The target was a DUF4402 domain-containing protein from Novosphingobium, and the sequence used may represent just one domain of it. The binding site was built mostly from strands and loops, including the stretches from Leu42 to Asn58 and from Gly154 to Tyr166, with a further patch around Ile79.

Target sequence: MIKSFRLGAAGAAIVAALGMSSMAHAAAQDTATAQVEILGALTLTADTALDFGQIAVNGAGTATLNPTTSNVTCTANLICVGTPAAADFTVTGTTDATVGVTLPTTTVTLNGPNGDTISLASFTTDSSTVTLTGGSGGFSVGGQLTIANGISAGNYSGTFNVSVEYN

The starting design, an 82-residue minibinder, laid a long strand between those two stretches and set two helices against the patch.

Starting sequence: QKVRAEASAPPPIYIFSLDEDTFEIIKAIKEKGTEEEYDKLLDILENNKDDQEKLVEEILELGEELEKTGKWKFKKKKKKKQ

Predicted starting complex, target first:
């Protein structure tokens, strides 16, 4: 009974059925890639102050600190002396990632004696984008002081904020 | 959103509000002084931050000492011109 079923017709039907099923399964399959990028914790450290040094004044003027050289360029009523320094910052995070630097766009007030103030604005950087080669990188910040006529002698200070984020 | 970090930096500055006589001495040393003369000026400024009268006195004395070398001329008091 079952041996007569070994005829070519049964073989042909079986091959057609298997061929159709195999082709349908193969044609309906594909692969998907799952990926994730884990970003390291981003840290930002102010390593040094934005230091304009000492300024002798005999009237109103401006002092501009270059973030690359730390040189201070001062107008005629100012004599800028001492050892000025750009503010240096260190960024840590994911190796070879890039981060964008955001500086203040508003004027910062520096407070001194007798309620006198100096305006700090026009912030600049030597690098607006930092690549974290080896998981770290750095940038420096400069700015411009505006000093009014009749400013009191003494120490002037304040703070400004800088932020970074992954690009 | 993206990961963000912030830091702050203090900008310390020391101002010396000076009359014209002392200002001109400082200006001359800054523009034409030797490293030694400049370092003397910086020492005077650092040592006298809290005493304006002594600061002025020491800058004027430095100006007189420099004039004795024959290398420097500083204007003293202005003469009346009117």
């Amino acid at each position: 009974m079952i041996k007569s079923f070994r005829l070519g017709a049964a073989g042909a039907a079986i091959v057609a059925a298997l061929g159709m099923s195999s082709m349908a399964h193969a044609a309906a399959q594909d692969t998907a890639t799952a990926q994730v990028e884990i970003l390291g914790a981003l840290t930002l450290t102010a390593d040094t102050a934005l230091d304009f040094g000492q300024i002798a004044v005999n009237g109103a003027g401006t002092a501009t600190l270059n973030p690359t050289t730390s040189n201070v360029t001062c107008t005629a009523n100012l004599i800028c002396v001492g050892t000025p320094a750009a503010a240096d910052f260190t960024v840590t995070g994911t190796t070879d990632a890039t981060v964008g630097v955001t500086l203040p766009t508003t004027t910062v007030t520096l407070n001194g004696p007798n309620g006198d103030t100096i305006s700090l604005a026009s912030f600049t950087t030597d690098s607006s984008t930092v690549t974290l080669t080896g998981g770290s990188g750095g940038f420096s910040v400069g700015g411009q002081l505006t000093i009014a006529n009749g400013i009191s002698a003494g120490n002037y200070s304040g703070t400004f904020n800088v932020s970074v984020e992954y690009n | 959103q993206k990961v963000r970090a912030e830091a702050s930096a203090p900008p310390p500055i020391y101002i010396f509000s000076l009359d014209e006589d002392t200002f001109e001495i400082i200006k001359a040393i800054k523009e034409k002084g030797t490293e030694e003369e400049y370092d003397k000026l910086l020492d005077i400024l650092e040592n006298n931050k809290d005493d304006q009268e002594k600061l002025v006195e020491e800058i004027l004395e430095l100006g007189e000492e420099l004039e004795k070398t024959g290398k420097w001329k500083f204007k003293k008091k202005k003469k009346k011109k009117q």

All structures and effects on binding described here were computed, and none was measured. Each mutant was built on and compared with the template, meaning the best design up to that point.

The first swap was K30R, in the binder's first helix, where Lys30 lay against the target's Ile79 and hydrogen-bonded to the backbone of Cys80. Checked in silico, it looked like a downgrade. Arginine kept both interactions, so the contacts did not explain the loss, and the starting design remained the template.

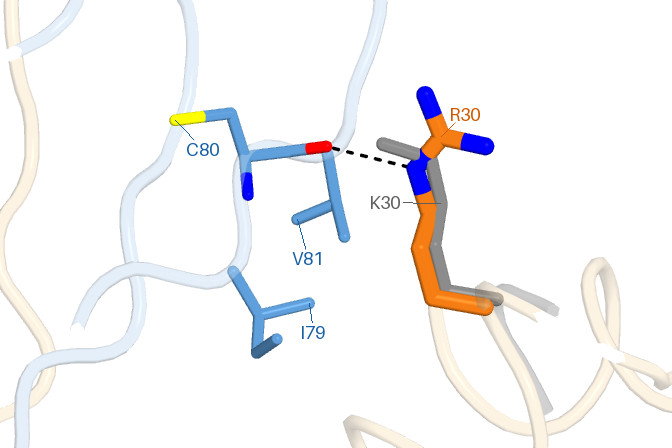
K30R near the target's Ile79, Cys80 and Val81, with the old side chain in gray, the new one in orange and target residues in blue. These views use one predicted model apiece and draw its polar contacts as dashes; the description keeps to bonds found in a majority of the models.

F16W enlarged a ring on the binder's strand. Phe16 rested on the target's Gln54 and Ala56 while its backbone paired with Ile55 and Val57. Predicted binding strength was lower than for the template. Tryptophan preserved the pairing but lost the side-chain packing, perhaps because its larger ring sat less comfortably there.

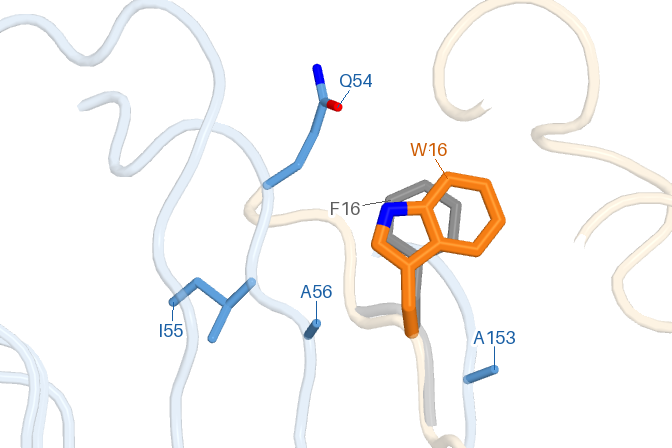
F16W beside the target's Gln54, Ile55, Ala56 and Ala153.

F23Y added a hydroxyl in the first helix, where Phe23 nestled among the target's Ala56, Val57, Asn58, Asn77, Leu78 and Ile79. Predicted binding went down sharply. Tyrosine held only Val57, Asn58 and Ile79, and contacts along the binder's strand shifted too. The hollow probably had little tolerance for a polar tip.

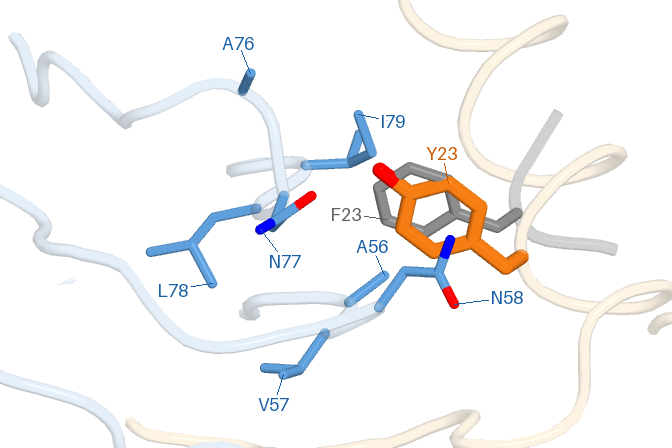
F23Y among target residues 56 to 58 and 76 to 79.

P10V replaced a strand proline that touched the target's Ala49 and made a backbone hydrogen bond with Leu50. In silico, this looked like a wash. Valine only grazed the target, so the proline's contacts appeared dispensable, but the swap offered no reason to change the template.

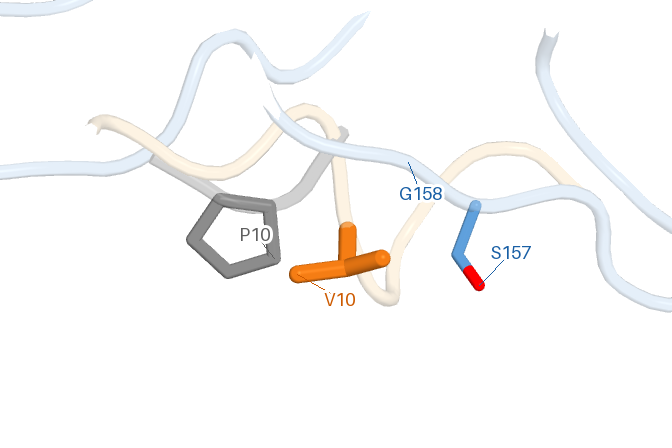
P10V near the target's Ser157 and Gly158, with the old binder overlaid on the new pose.

R4M/A5I/Y14D/F23R altered both strand and helix. The binder's Arg4 only brushed the target, while Ala5 fitted against Leu42, Thr43 and Leu44 and paired with Val164. Tyr14 paired with Gly53 and Ile55 and covered Gly154 and Asn155, and Phe23 filled its hollow. Computed binding fell far below the template's. The mutant could not be placed reliably on the target. Crowding at position 5 or new charges at 14 and 23 were plausible causes, though none was isolated.

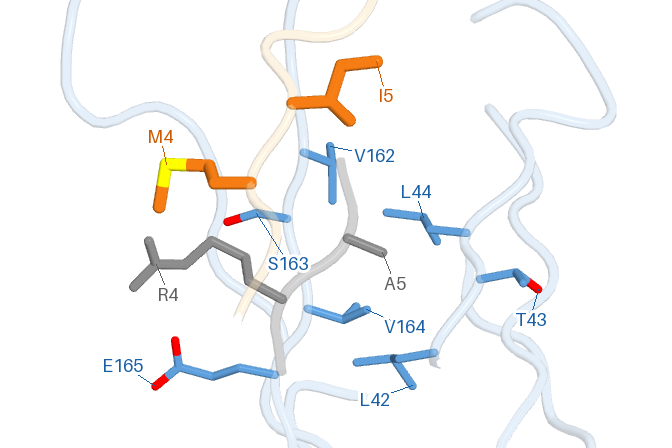
A5I and R4M near target residues 42 to 44 and 162 to 165, with the mutant overlaid on the earlier design's pose.

E6I/P12G/I15T/F16Y stayed within the binder's strand. Glu6 touched the target's Ser163, Pro12 touched Ala49 and Asp51, and Phe16 lay over Gln54 and Ala56. Ile15 reached into a largely hydrophobic group formed by Ile55, Val57, Ile118, Ala153 and Tyr156. Binding was predicted to drop. Ile6 met Asn161, Gly12 formed backbone bonds with Leu50 and Phe52, and Tyr16 let go of Ala56. Thr15 bonded to the Ser152 backbone but gave up Ile55, Ile118 and Ala153. Putting a polar group in that oily site may have been costly, although the other swaps could have contributed.

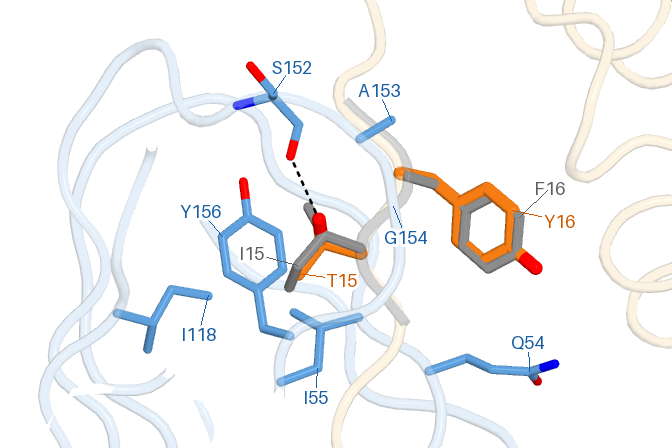
I15T and F16Y with the target's Gln54, Ile55, Ile118, Tyr156 and residues 152 to 154.

V3P changed the loop leading into the binder's strand, where Val3 touched the target's Leu42 and Tyr166 and made a backbone bond with the latter. The computational check pointed to an upgrade, and this mutant became the template. Proline kept only the packing against Tyr166. Further along, however, the binder's Pro12 and Leu18 gained backbone bonds to Phe52 and Asn58 respectively, and Ile13 reached Tyr156. A stiffer entry may have helped the whole strand settle.

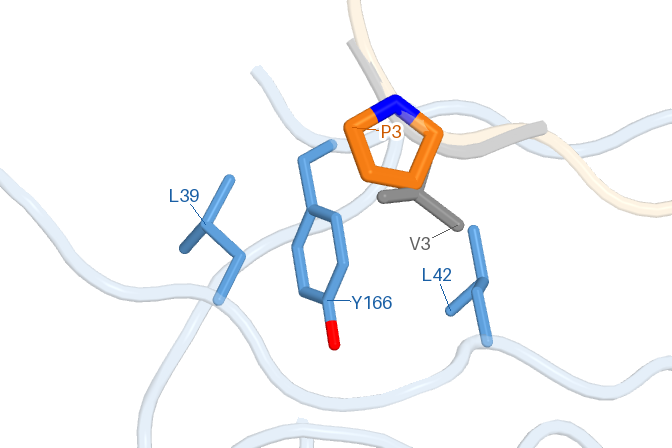
V3P beside the target's Leu39, Leu42 and Tyr166.

F23T put a small polar residue in place of the binder ring that spanned the hollow between the target's Ala56 and Ile79. Modelled binding was much weaker than for the template. Threonine touched only Asn58 and Ile79, and the binder lost backbone bonds at positions 10, 12 and 18. It was probably too short and too polar to anchor the helix.

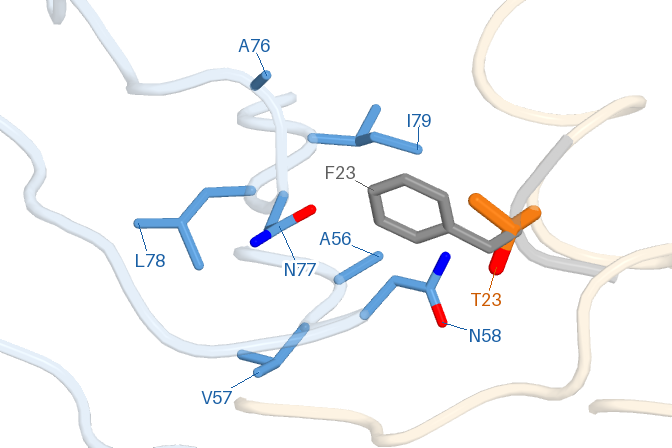
F23T among target residues 56 to 58 and 76 to 79.

R4K exchanged one positive residue for another near the start of the binder's strand. In this template, Arg4 hydrogen-bonded to the target's Ser163 and leaned on Glu165. Predicted binding stayed put. Lysine made only glancing contact, suggesting that arginine's interactions were worth little, and the swap was not kept.

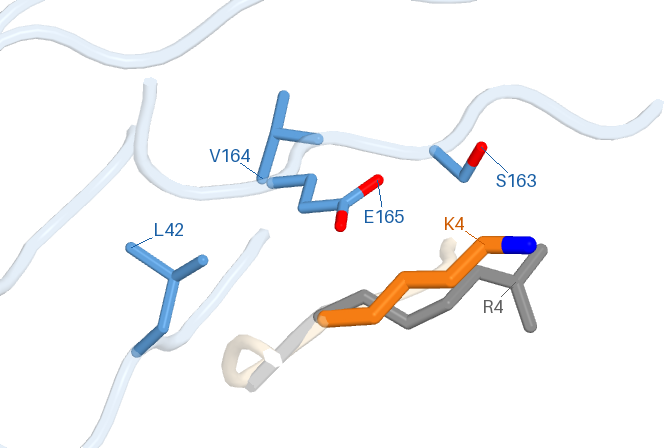
R4K near the target's Leu42, Ser163, Val164 and Glu165.

L18R introduced a charge at the other end of the binder's strand, where the backbone of Leu18 bonded to the target's Val57 and Asn58. In silico, it looked like a major downgrade. Arginine lay against Val57 and Gly150 without those bonds, and the binder's neighboring Phe16 and Ser17 lost their bonds to Val57 and Ile151. Accommodating the long, charged side chain seemed to loosen this end of the strand.

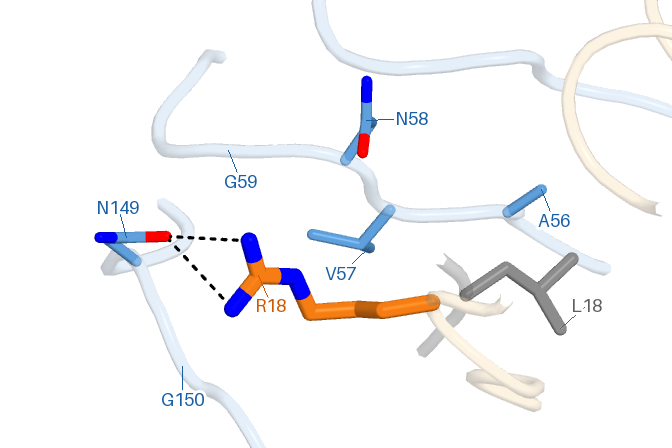
L18R near target residues 56 to 59, Asn149 and Gly150.

F23I substituted a branched aliphatic side chain for the binder's ring, which touched target residues 56 to 58 and 77 to 79. Computed binding strength was about level with the template's, so Phe23 stayed. Isoleucine lost Asn77 and Leu78 but retained Ala56, Val57, Asn58 and Ile79. Unlike tyrosine and threonine, it held Ala56 and carried no hydroxyl, which suggested that nonpolar bulk mattered more than aromaticity.

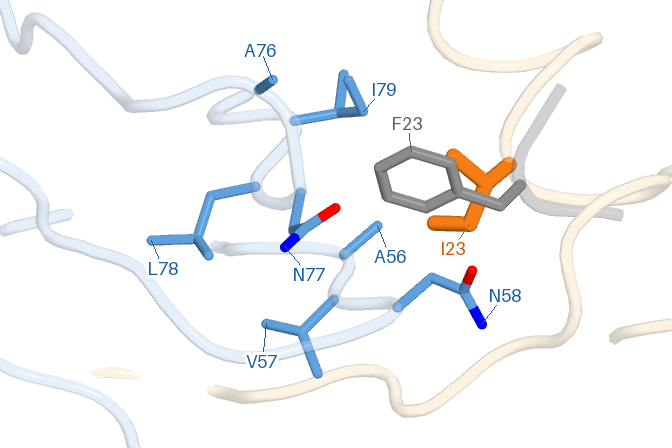
F23I among target residues 56 to 58 and 76 to 79.

P11V replaced a proline in the middle of the binder's strand that faced the target's Leu110, Leu120, Gly158 and Phe160. Predicted binding went up, and the swap joined V3P in the template. Valine kept those contacts, reached Leu50 and Phe52, and formed a backbone bond with Gly158, although the binder's Pro12 lost its bond to Phe52. Valine suits strands and has the backbone NH that proline lacks, so it likely improved both pairing and filling.

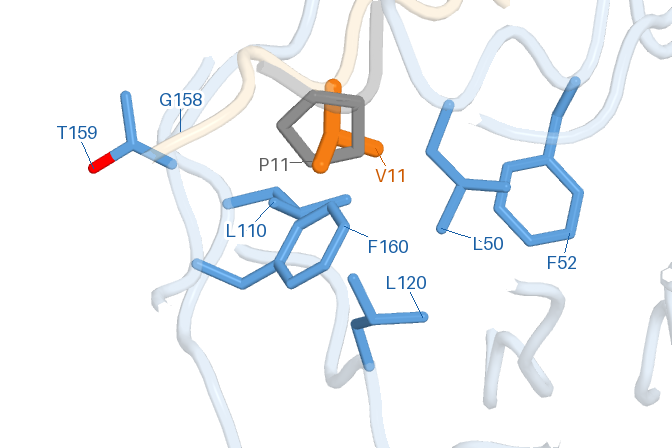
P11V among the target's Leu50, Phe52, Leu110, Leu120 and residues 158 to 160.

Y14F/F23L/K30Q/Y38L touched the binder's strand and both helices. Tyr14 covered the target's Gly154 and Asn155, Phe23 occupied its hollow, and Lys30 held Ile79 and Cys80. Tyr38 rested on Val81 and bonded to the backbone of Gly82. The calculation indicated a large downgrade. Phe14 preserved its contacts, but Leu23 touched only Ala56 and Asn58, Gln30 released Ile79, and Leu38 made no lasting contact. Together, the swaps appeared to weaken the helices' grip on the Ile79 to Gly82 patch.

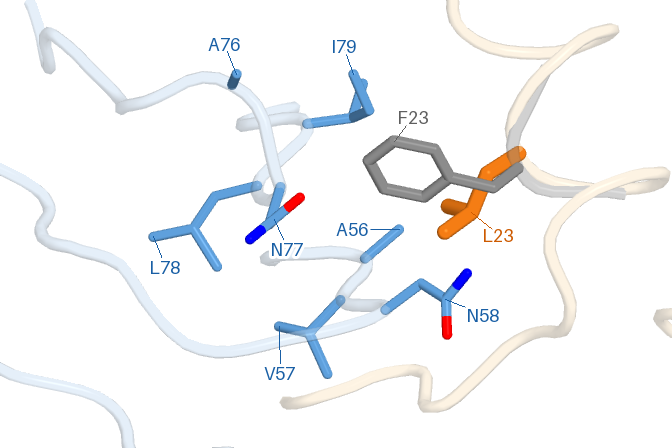
F23L among target residues 56 to 58 and 76 to 79.

In V11Y/I13L/F16W/E20Y, the binder residues replaced were Val11 in its hydrophobic pocket, Ile13 against the target's Phe52, Ile55 and Tyr156, Phe16 over Gln54 and Ala56, and Glu20, which skimmed Asn58. Predicted binding was far weaker than for the template. Tyr11 made extensive contacts, including hydrogen bonds to the Thr109 and Thr159 backbones, yet both it and Leu13 lost Phe52. Trp16 and Tyr20 changed little locally, while the binder's Tyr38 came away from Val81 and Gly82. The added bulk may have distorted the fit, but no single swap could be blamed.

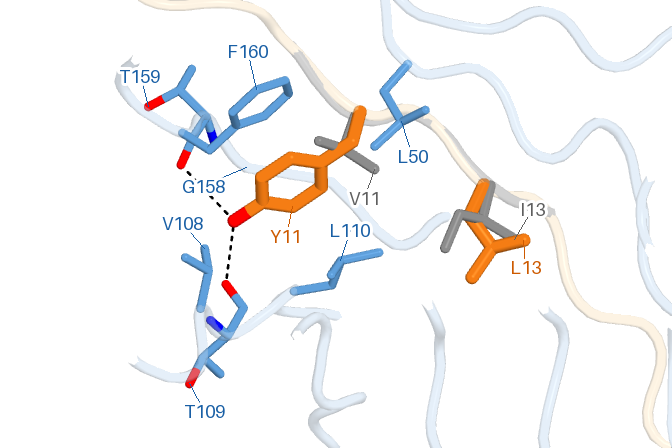
V11Y and I13L near the target's Leu50 and residues 108 to 110 and 158 to 160.

F16Y, on its own, added a hydroxyl to the binder ring lying over the target's Gln54 and Ala56. Binding was predicted to hold steady. Tyrosine kept the packing and added a hydrogen bond to Gln54, which may merely have replaced bonds to water. The template retained Phe16.

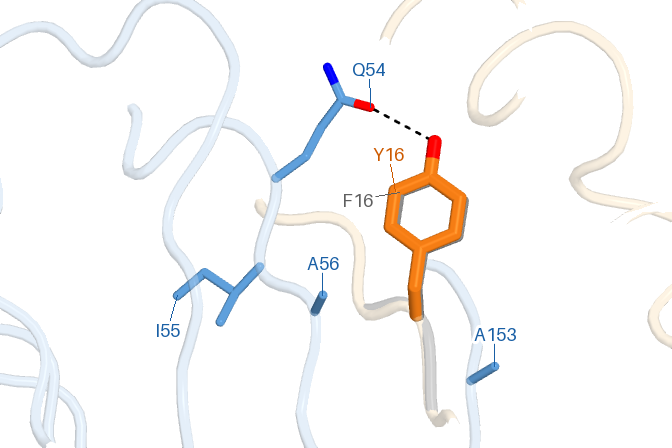
F16Y beside the target's Gln54, Ile55, Ala56 and Ala153.

S8P/P12S/Y14Q/L18Q ran along the binder's strand. Ser8 hydrogen-bonded to the target's Asn161, Pro12 touched Ala49 and Asp51, Tyr14 covered Gly154 and Asn155, and Leu18 bonded to Val57 and Asn58. In silico, the set looked like a downgrade. Ser12 gained backbone bonds to Leu50 and Phe52, but Pro8 lost the Asn161 bond, Gln14 shifted its packing to Gln54, and Gln18 traded its bonds for one to Ile151. The losses presumably outweighed the gain, with position 18 echoing what arginine had done.

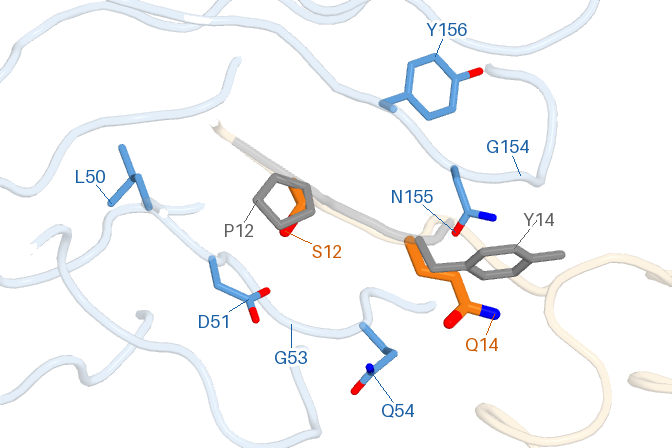
Y14Q and P12S near the target's Leu50, Asp51, Gly53, Gln54 and residues 154 to 156.

P12G/I13V/F23L/I26V made each of its binder positions smaller. Pro12 had touched the target's Ala49 and Asp51, and Ile13 had met Phe52, Ile55 and Tyr156. In the first helix, Phe23 had filled its hollow and Ile26 had leaned on Ile79. Computed binding strength exceeded the template's, and the whole set was carried forward. Gly12 paired with Leu50 and Phe52, Val13 kept Phe52 and Ile55 and reached Leu145, Leu23 held Ala56, Val57 and Ile79, and Val26 stayed on Ile79. Better strand pairing and a snugger fit were plausible reasons. Still, P12G and F23L had each appeared in mutants predicted to bind less well, so the credit belonged to the combination.

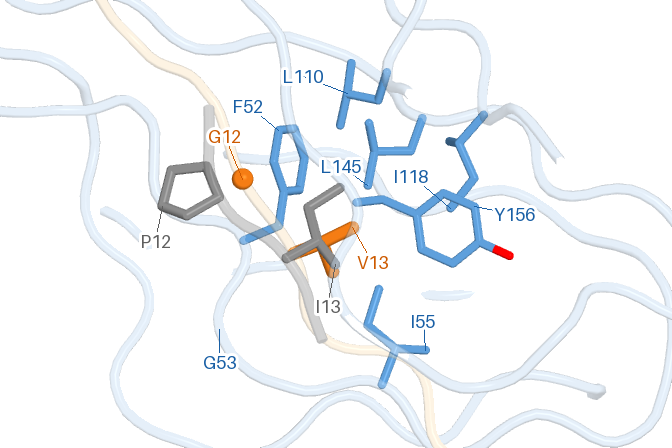
I13V and P12G near the target's Phe52, Gly53, Ile55, Leu110, Ile118, Leu145 and Tyr156.

F16Y was then tried on this new template, in which the binder's Phe16 still rested on the target's Gln54 and Ala56. Predicted binding hardly moved. The hydrogen bond to Gln54 formed again, while the binder's Leu18 lost touch with Ala56. The hydroxyl seemed tolerated without adding anything, and it was left out.

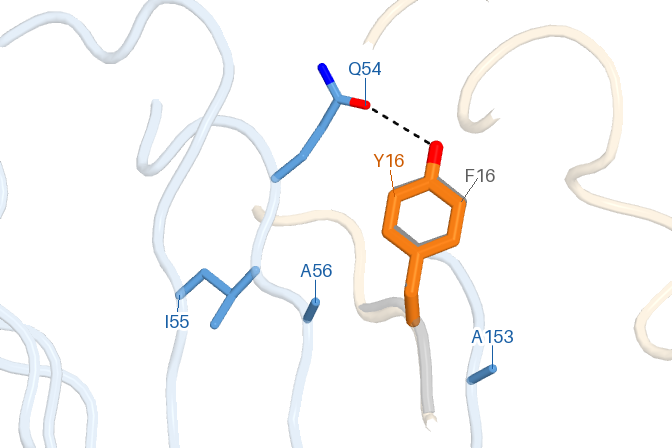
F16Y on the updated template, beside the target's Gln54, Ile55, Ala56 and Ala153.

The best design overall carried V3P/P11V/P12G/I13V/F23L/I26V. It was predicted to bind far better than the starting design, and its interface was modelled with confidence.

Final sequence: QKPRAEASAPVGVYIFSLDEDTLEIVKAIKEKGTEEEYDKLLDILENNKDDQEKLVEEILELGEELEKTGKWKFKKKKKKKQ

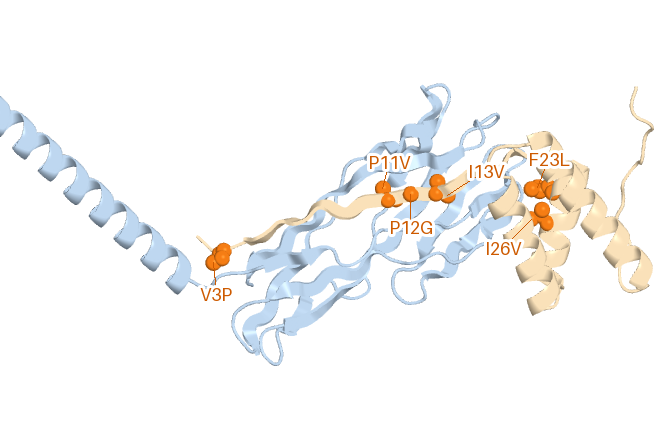
The final complex, with the target in pale blue, the binder in pale orange and side chains that differ from the start as orange spheres.

Taken together, the predictions favored a binder strand that paired with the target on both edges, from Gly154 to Val164 on one side and from Leu50 to Asn58 on the other. Its inward-facing positions were small or aliphatic: alanine at 5, 7 and 9, valine at 11 and 13, and isoleucine at 15. Valine at 11, facing the target's Leu50, Phe52, Leu110, Leu120 and Phe160, gave a predicted gain by itself, as did proline in the loop at 3. Glycine at 12 was favored only in combination. Position 16 accepted phenylalanine or tyrosine, leucine at 18 preserved the end of the pairing, and positions 4 and 10 tolerated the single swaps tried.

In the helices, the predictions favored a nonpolar anchor at 23, between the target's Ala56 and Ile79: phenylalanine, isoleucine or, with the right companion swaps, leucine. Lys30 and Tyr38 were best left holding the target's Ile79 to Gly82 patch. The predictions argued against hydroxyl-bearing residues at 23, tryptophan at 16 and arginine at 18 or 30. Less directly, since the evidence came from combined swaps, they also warned against tyrosine at 11, threonine at 15 and glutamine at 18.